Nanobody substitutions against the BolA-like protein IbaG/YrbA

The target is the acid stress-induced BolA-like protein IbaG/YrbA from Gammaproteobacteria.

Target sequence: MSADEVKALLEQALPDTTFEVEGGGAKFSVRAIGDIFAGKRPVQRQQTIYGVLNDKIASGEIHAVTMALFTPDEWSAQEN

Starting nanobody, numbered sequentially along the chain like the target: QVQLVESGGGLVQPGGSLRLSCAASRSLSDFINIGWYRQAPGKERESVASHWEGFPIKYADSVKGRFTISRDNAKNTVYLQMNSLKPEDTAVYYCTTLLKGGTERSWGQGTQVTVSS

All structures and binding effects described here come from computation rather than measurement.

The first candidate carries p.Leu99Glu in CDR3, which is predicted to be neutral. Neither leucine nor glutamate makes lasting contact with the target here, which probably explains why a hydrophobic side chain can be traded for a charged one. The starting design remains the reference, the best design so far.

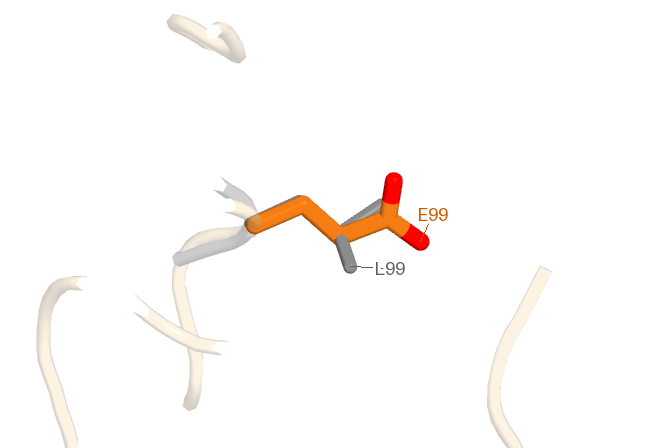
Close-up of p.Leu99Glu, with the old side chain in gray and the new one in orange; target residues, blue in these views, are too distant to appear here. Throughout, dashed lines are the polar contacts of just the one model drawn; the text goes by what most predictions agree on, which may be fewer bonds.

In CDR2, p.Gly54Leu is predicted to be deleterious. The glycine only grazes target Glu22 and Ser29, while leucine packs against both and against Phe28. Binder Ile32 also gains packing on target Thr66, Met67 and Ala68. However, binder Trp52, Pro56 and Thr103 lose their contacts with target Gln78, Glu22 and Phe70, respectively. The added bulk seems to shift the nanobody at a net cost, so Gly54 stays.

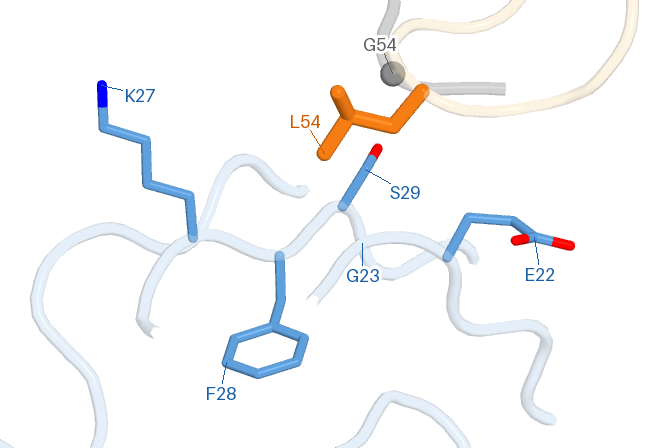
p.Gly54Leu with target Glu22, Gly23, Lys27, Phe28 and Ser29.

The CDR3 pair p.Leu99Glu/p.Thr103Val is predicted to be beneficial. Glu99 still has no lasting contact. Val103, like the threonine, packs on target Phe70 and Glu74 and makes a backbone hydrogen bond to Gln78. Since p.Leu99Glu alone was neutral, the valine is the likelier contributor. Replacing a hydroxyl with a methyl preserves the branched shape and may better suit the aromatic ring of Phe70. This candidate becomes the reference, with both substitutions.

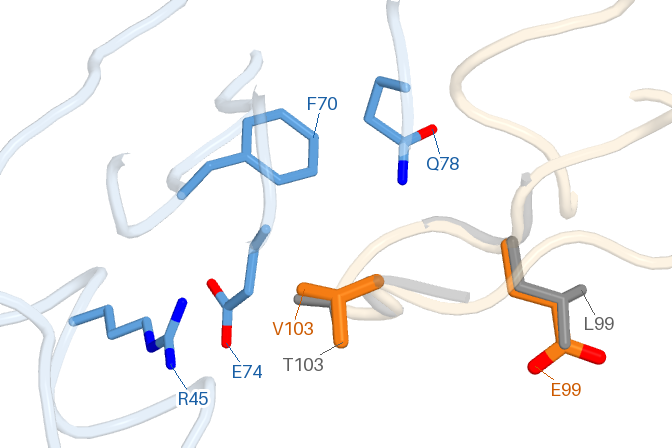
p.Leu99Glu/p.Thr103Val with target Arg45, Phe70, Glu74 and Gln78.

For p.Phe55Tyr in CDR2, the prediction is strongly deleterious. The phenylalanine lies across target strand residues Glu20, Glu22, Ser29, Val30 and Arg31, and with tyrosine no reliable binding arrangement emerges. The extra hydroxyl may lack room or a hydrogen-bonding partner.

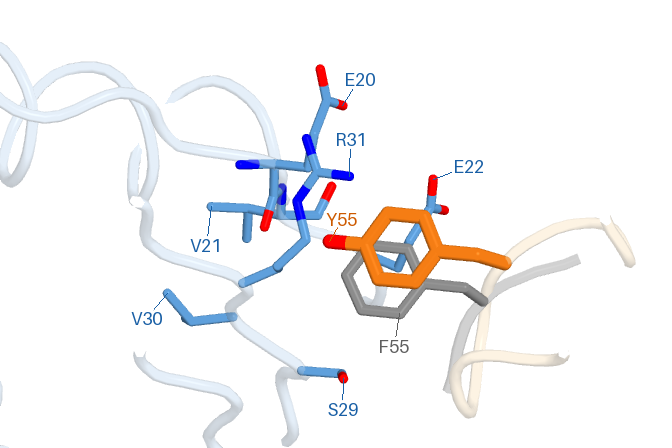
p.Phe55Tyr with target Glu20, Val21, Glu22, Ser29, Val30 and Arg31.

At the same position, p.Phe55Leu is predicted to be strongly deleterious, again leaving the complex uncertain. Leucine is hydrophobic but has no flat ring to spread over those strands, which suggests that hydrophobicity alone is insufficient.

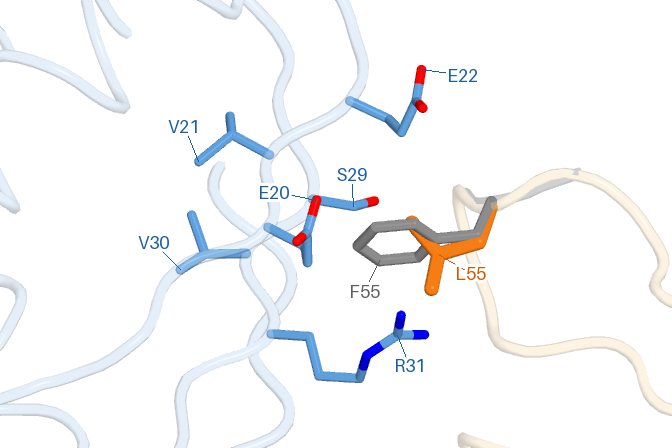
p.Phe55Leu, overlaid on the reference pose, with target Glu20, Val21, Glu22, Ser29, Val30 and Arg31.

The CDR3 substitution p.Leu98Phe has a strongly deleterious predicted effect. Leu98 rests against target Phe70, whereas the variant cannot be placed on the target with confidence. A second ring might seem a natural partner for Phe70, but it may be too large or rigid for this space.

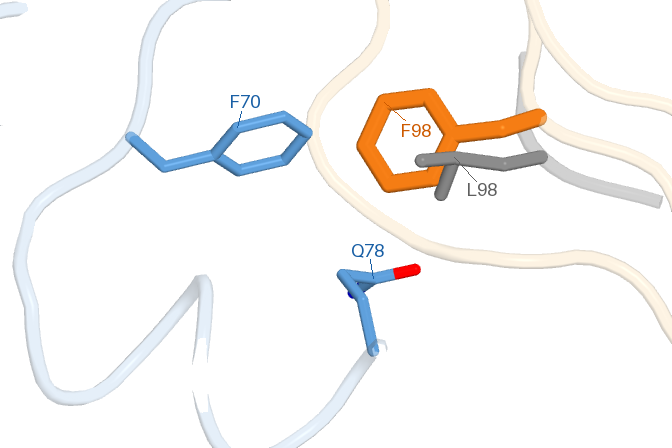
p.Leu98Phe with target Phe70 and Gln78.

With p.Phe55His, the candidate is predicted to suffer a strongly deleterious change, and its docking is unresolved. Histidine supplies a flat ring for the patch around target Glu22 and Ser29, but a smaller, more polar one. Together with the tyrosine and leucine results, this points to a need for both the shape and the nonpolar character of phenylalanine.

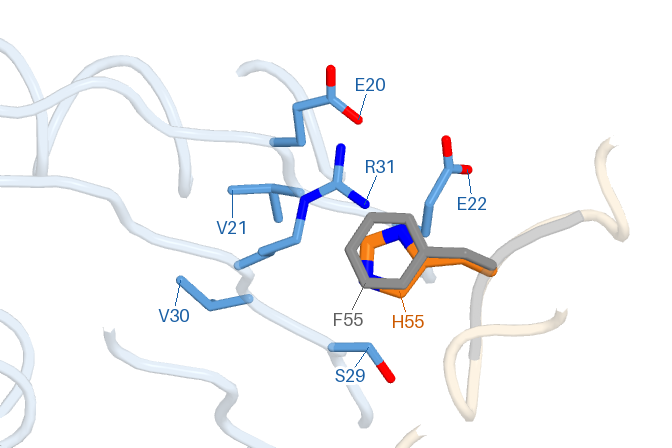
p.Phe55His with target Glu20, Val21, Glu22, Ser29, Val30 and Arg31.

Combining p.Gly54Ser/p.Pro56Lys in CDR2 is predicted to be strongly deleterious. In the reference, Gly54 brushes target Glu22 and Ser29, and Pro56 packs on Glu22; the variant has no dependable pose. Glycine permits unusual backbone angles and proline restricts them, so losing both could reshape the loop around binder Phe55. Neither substitution can be blamed individually.

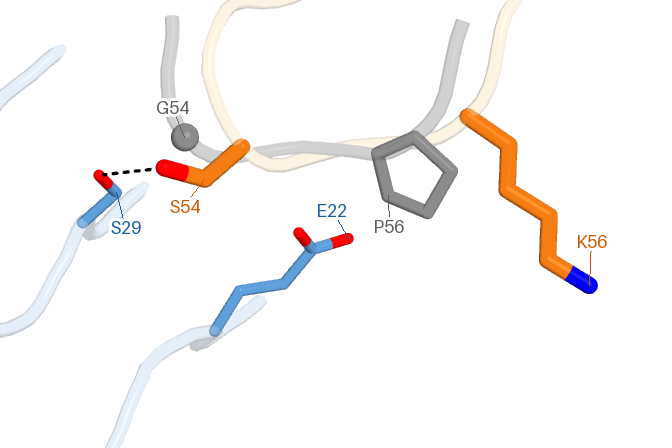
p.Gly54Ser/p.Pro56Lys with target Glu22 and Ser29.

Also in CDR2, p.Trp52Asp comes out as strongly deleterious in the prediction. The tryptophan spans target Ala68 and Phe70 on a strand and Trp75 and Gln78 on a helix. With aspartate, no convincing complex forms in the model. A short, charged side chain presumably cannot cover this largely hydrophobic surface.

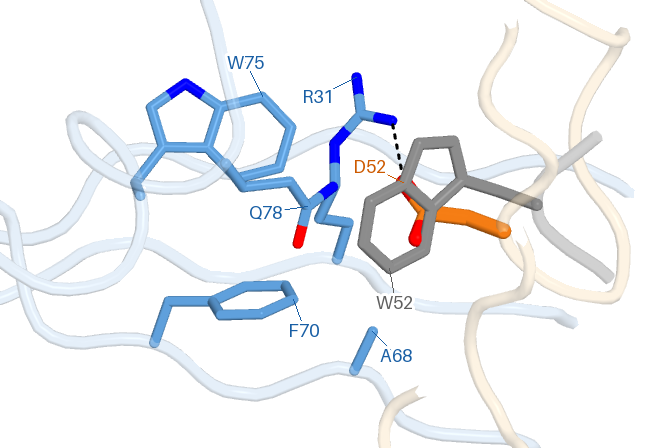
p.Trp52Asp with target Arg31, Ala68, Phe70, Trp75 and Gln78.

The substitution p.Leu98Val is predicted to be neutral. Valine gives up the leucine's packing on target Phe70 and only skims Gln78. That particular Phe70 contact therefore looks dispensable, and a smaller aliphatic residue is tolerated where phenylalanine was not. The reference keeps Leu98.

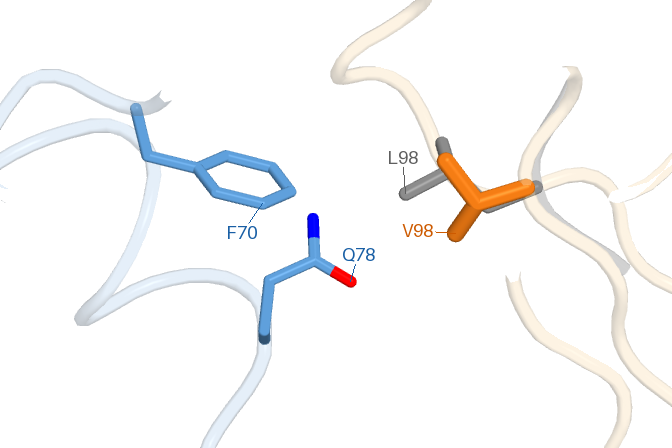
p.Leu98Val with target Phe70 and Gln78.

Further along CDR3, p.Gly101Lys is predicted to be strongly deleterious. Both glycine and lysine make only glancing contact with target Pro42, so the contacts do not explain the drop. The positive charge may be unwelcome near the target helix that carries Arg45, but that is conjecture.

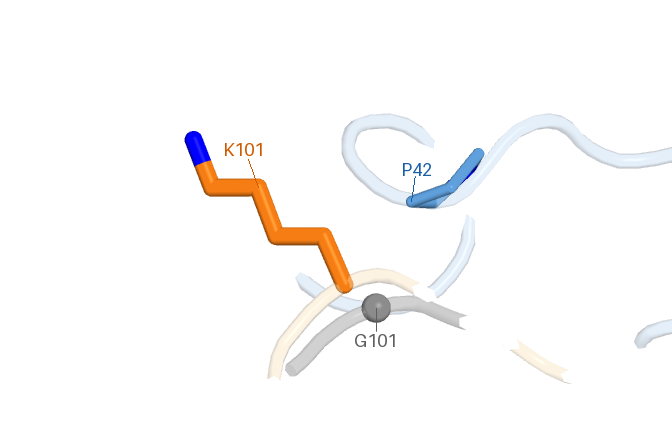
p.Gly101Lys with target Pro42.

A strongly deleterious effect is predicted for p.Glu53Ser/p.Phe55Ala in CDR2. Glu53 normally makes a backbone hydrogen bond to target Ser29 and packs on Thr66, while Phe55 covers the neighboring strand surface. The variant has no trustworthy binding mode. Losing the ring could be enough, given the other results at position 55, but the two effects are not separated here.

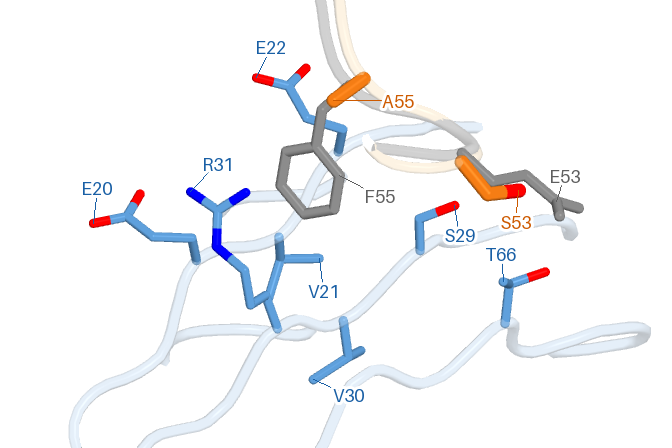
p.Glu53Ser/p.Phe55Ala, overlaid on the reference pose, with target Glu20, Val21, Glu22, Ser29, Val30, Arg31 and Thr66.

The candidate with p.Gly101Leu is predicted to carry a deleterious change. Leucine packs on target Pro42 and Gln46, where glycine hardly reached Pro42. The added contact evidently fails to offset some other cost, possibly in the conformation of the loop, and the glycine is retained.

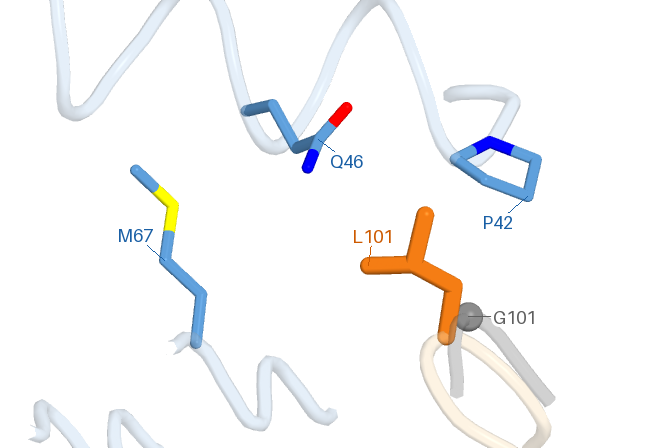
p.Gly101Leu with target Pro42, Gln46 and Met67.

Next door in CDR3, p.Lys100Arg is predicted to be beneficial. Lysine has no persistent target contact, and arginine just reaches target Thr66. The charge is unchanged, so the longer reach or broader guanidinium group may help, although so light a contact is a thin explanation. Arg100 joins Glu99 and Val103 in the reference.

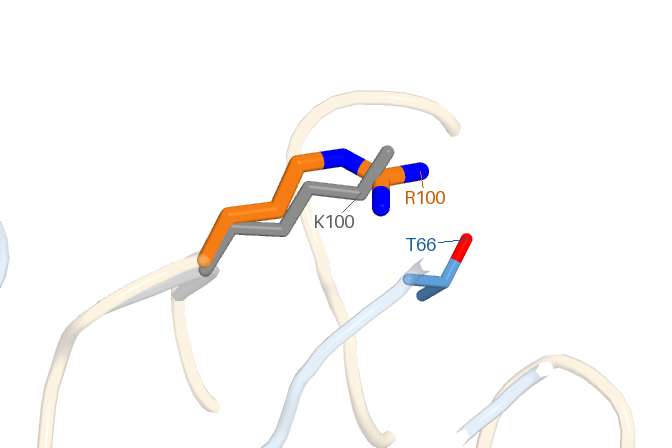
p.Lys100Arg with target Thr66.

In CDR1, the prediction for p.Ile32Pro is strongly deleterious. Ile32 sits lightly against target Thr66, Met67 and Ala68, and the proline variant yields no well-defined complex. With so little direct contact to lose, a backbone effect is plausible: proline removes an amide hydrogen and constrains the chain.

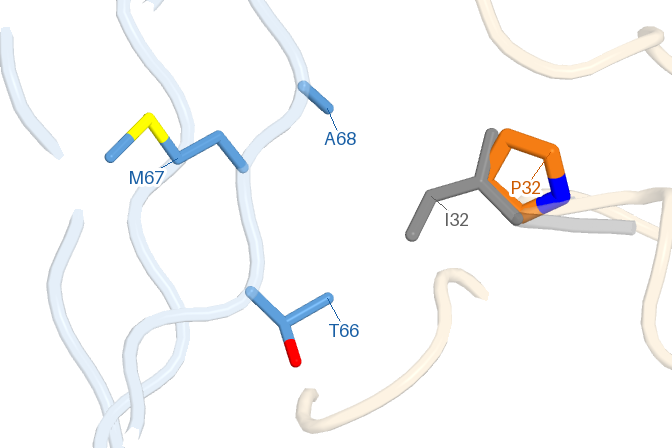
p.Ile32Pro with target Thr66, Met67 and Ala68.

The CDR2 charge reversal p.Lys58Glu is predicted to be beneficial. The lysine only brushes target Glu79, whereas glutamate forms a salt bridge with target Arg31, a likely source of the gain. Binder framework residues Glu44 and Arg45 also pick up hydrogen bonds to target Asn80, while binder Trp52 loses its packing on Gln78. Glu58 is carried into the reference.

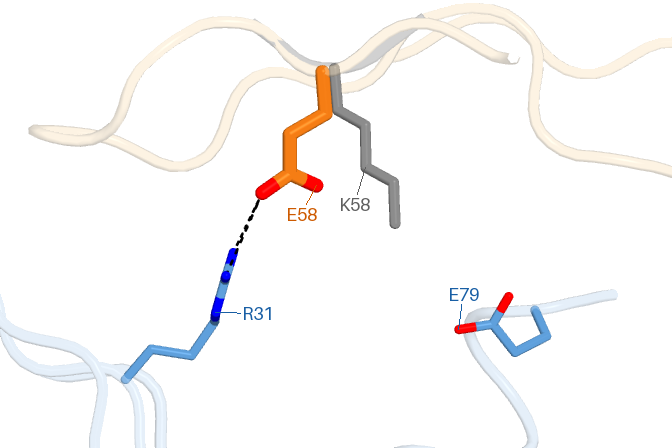
p.Lys58Glu with target Arg31 and Glu79.

Against this reference, p.Gly101Phe is predicted to be neutral. The ring packs on target Pro42 and Gln46, more than glycine manages, yet brings no net gain. Its tolerance argues against simple crowding as the problem with lysine and leucine, although those were tried in an earlier background. Gly101 stays.

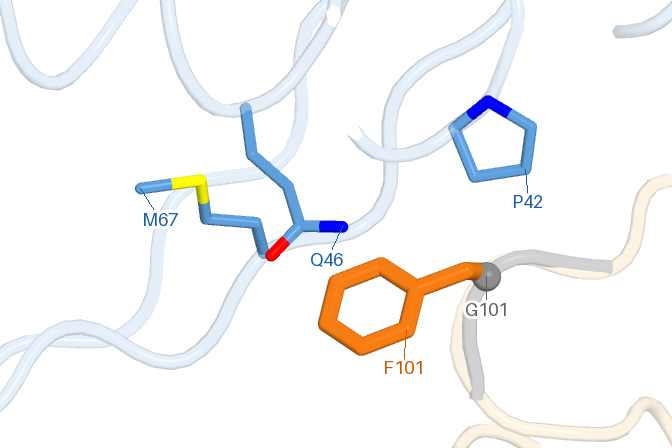
p.Gly101Phe with target Pro42, Gln46 and Met67.

The adjacent substitution p.Gly102Tyr is predicted to be deleterious. Tyrosine, like glycine, makes no more than marginal contact with target Phe70. The CDR3 loop may be giving up a useful glycine conformation without receiving any packing in return, and the reference is unchanged.

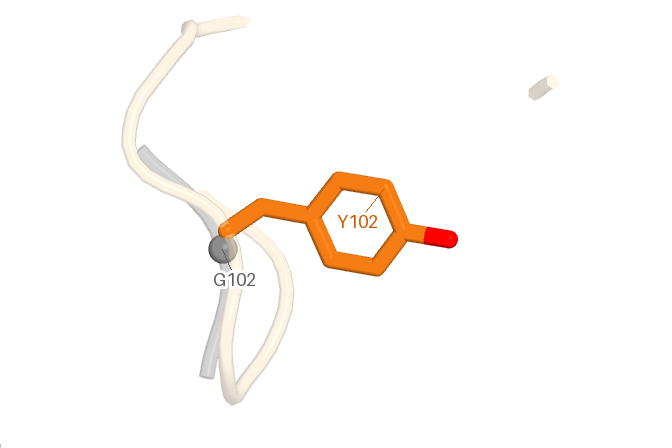
p.Gly102Tyr, with no target residue near enough to be drawn.

For p.Leu98Ile, the predicted effect is beneficial. Packing at this position moves from target Phe70 to Gln78. Binder Trp52 regains its Gln78 contact, Arg105 hydrogen-bonds to the Gln78 backbone, and Trp107 packs on target Asn80. In exchange, the bonds from binder Glu44 and the Arg45 backbone to Asn80 drop out, as does the Val103 backbone bond to Gln78. Isoleucine branches like valine but has the bulk of leucine, which may seat the target's C-terminal helix better. It enters the reference.

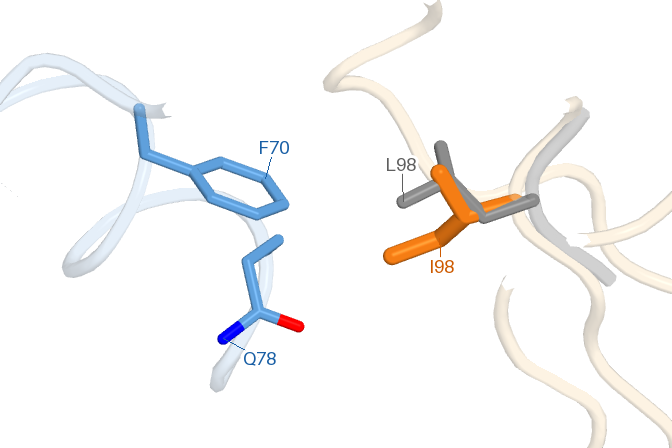
p.Leu98Ile with target Phe70 and Gln78.

The best design overall is p.Lys58Glu/p.Leu98Ile/p.Leu99Glu/p.Lys100Arg/p.Thr103Val. It is predicted to be a large improvement on the start, with a confidently modelled interface.

Final sequence: QVQLVESGGGLVQPGGSLRLSCAASRSLSDFINIGWYRQAPGKERESVASHWEGFPIEYADSVKGRFTISRDNAKNTVYLQMNSLKPEDTAVYYCTTIERGGVERSWGQGTQVTVSS

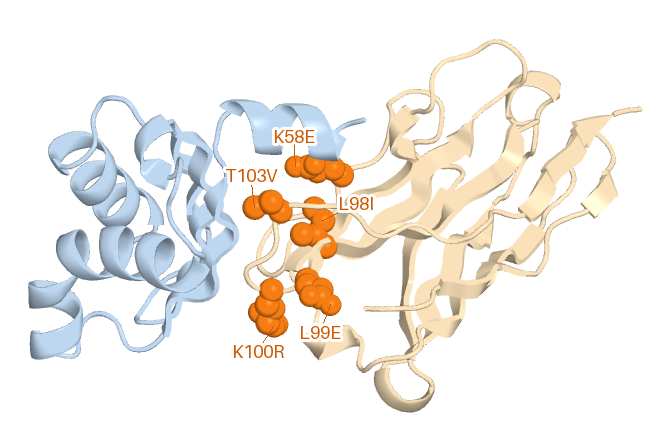
The final complex, with the target in pale blue, the binder in pale orange and the side chains that differ from the start as orange spheres.

The predictions favor a binder that covers the target's strands with two aromatic CDR2 side chains. Phe55 lies over target Glu20 to Glu22 and Ser29 to Arg31, and Trp52 reaches from Arg31, Ala68 and Phe70 to Trp75 and Gln78. Around them, the favored loop keeps Glu53 for its backbone bond to Ser29, along with Gly54 and Pro56, and places an acid at position 58 opposite target Arg31.

At the target's C-terminal end, the predictions favor branched aliphatic side chains, with binder Ile98 against Gln78 and Val103 against Phe70 and Glu74. Binder Tyr37, Arg45 and Arg105 supply hydrogen bonds to target Gln78 through Asn80, and Trp107 adds packing, though none of these four was varied. Arginine is preferred to lysine at binder position 100, and position 99 accepts either leucine or glutamate.

The changes to avoid, on these predictions, are any of the tested replacements for binder Phe55, aspartate at 52, proline at 32, phenylalanine at 98, leucine at 54, lysine or leucine at 101, and tyrosine at 102. Enlarging a loop glycine often adds contacts with this target, but never improves predicted binding in these candidates.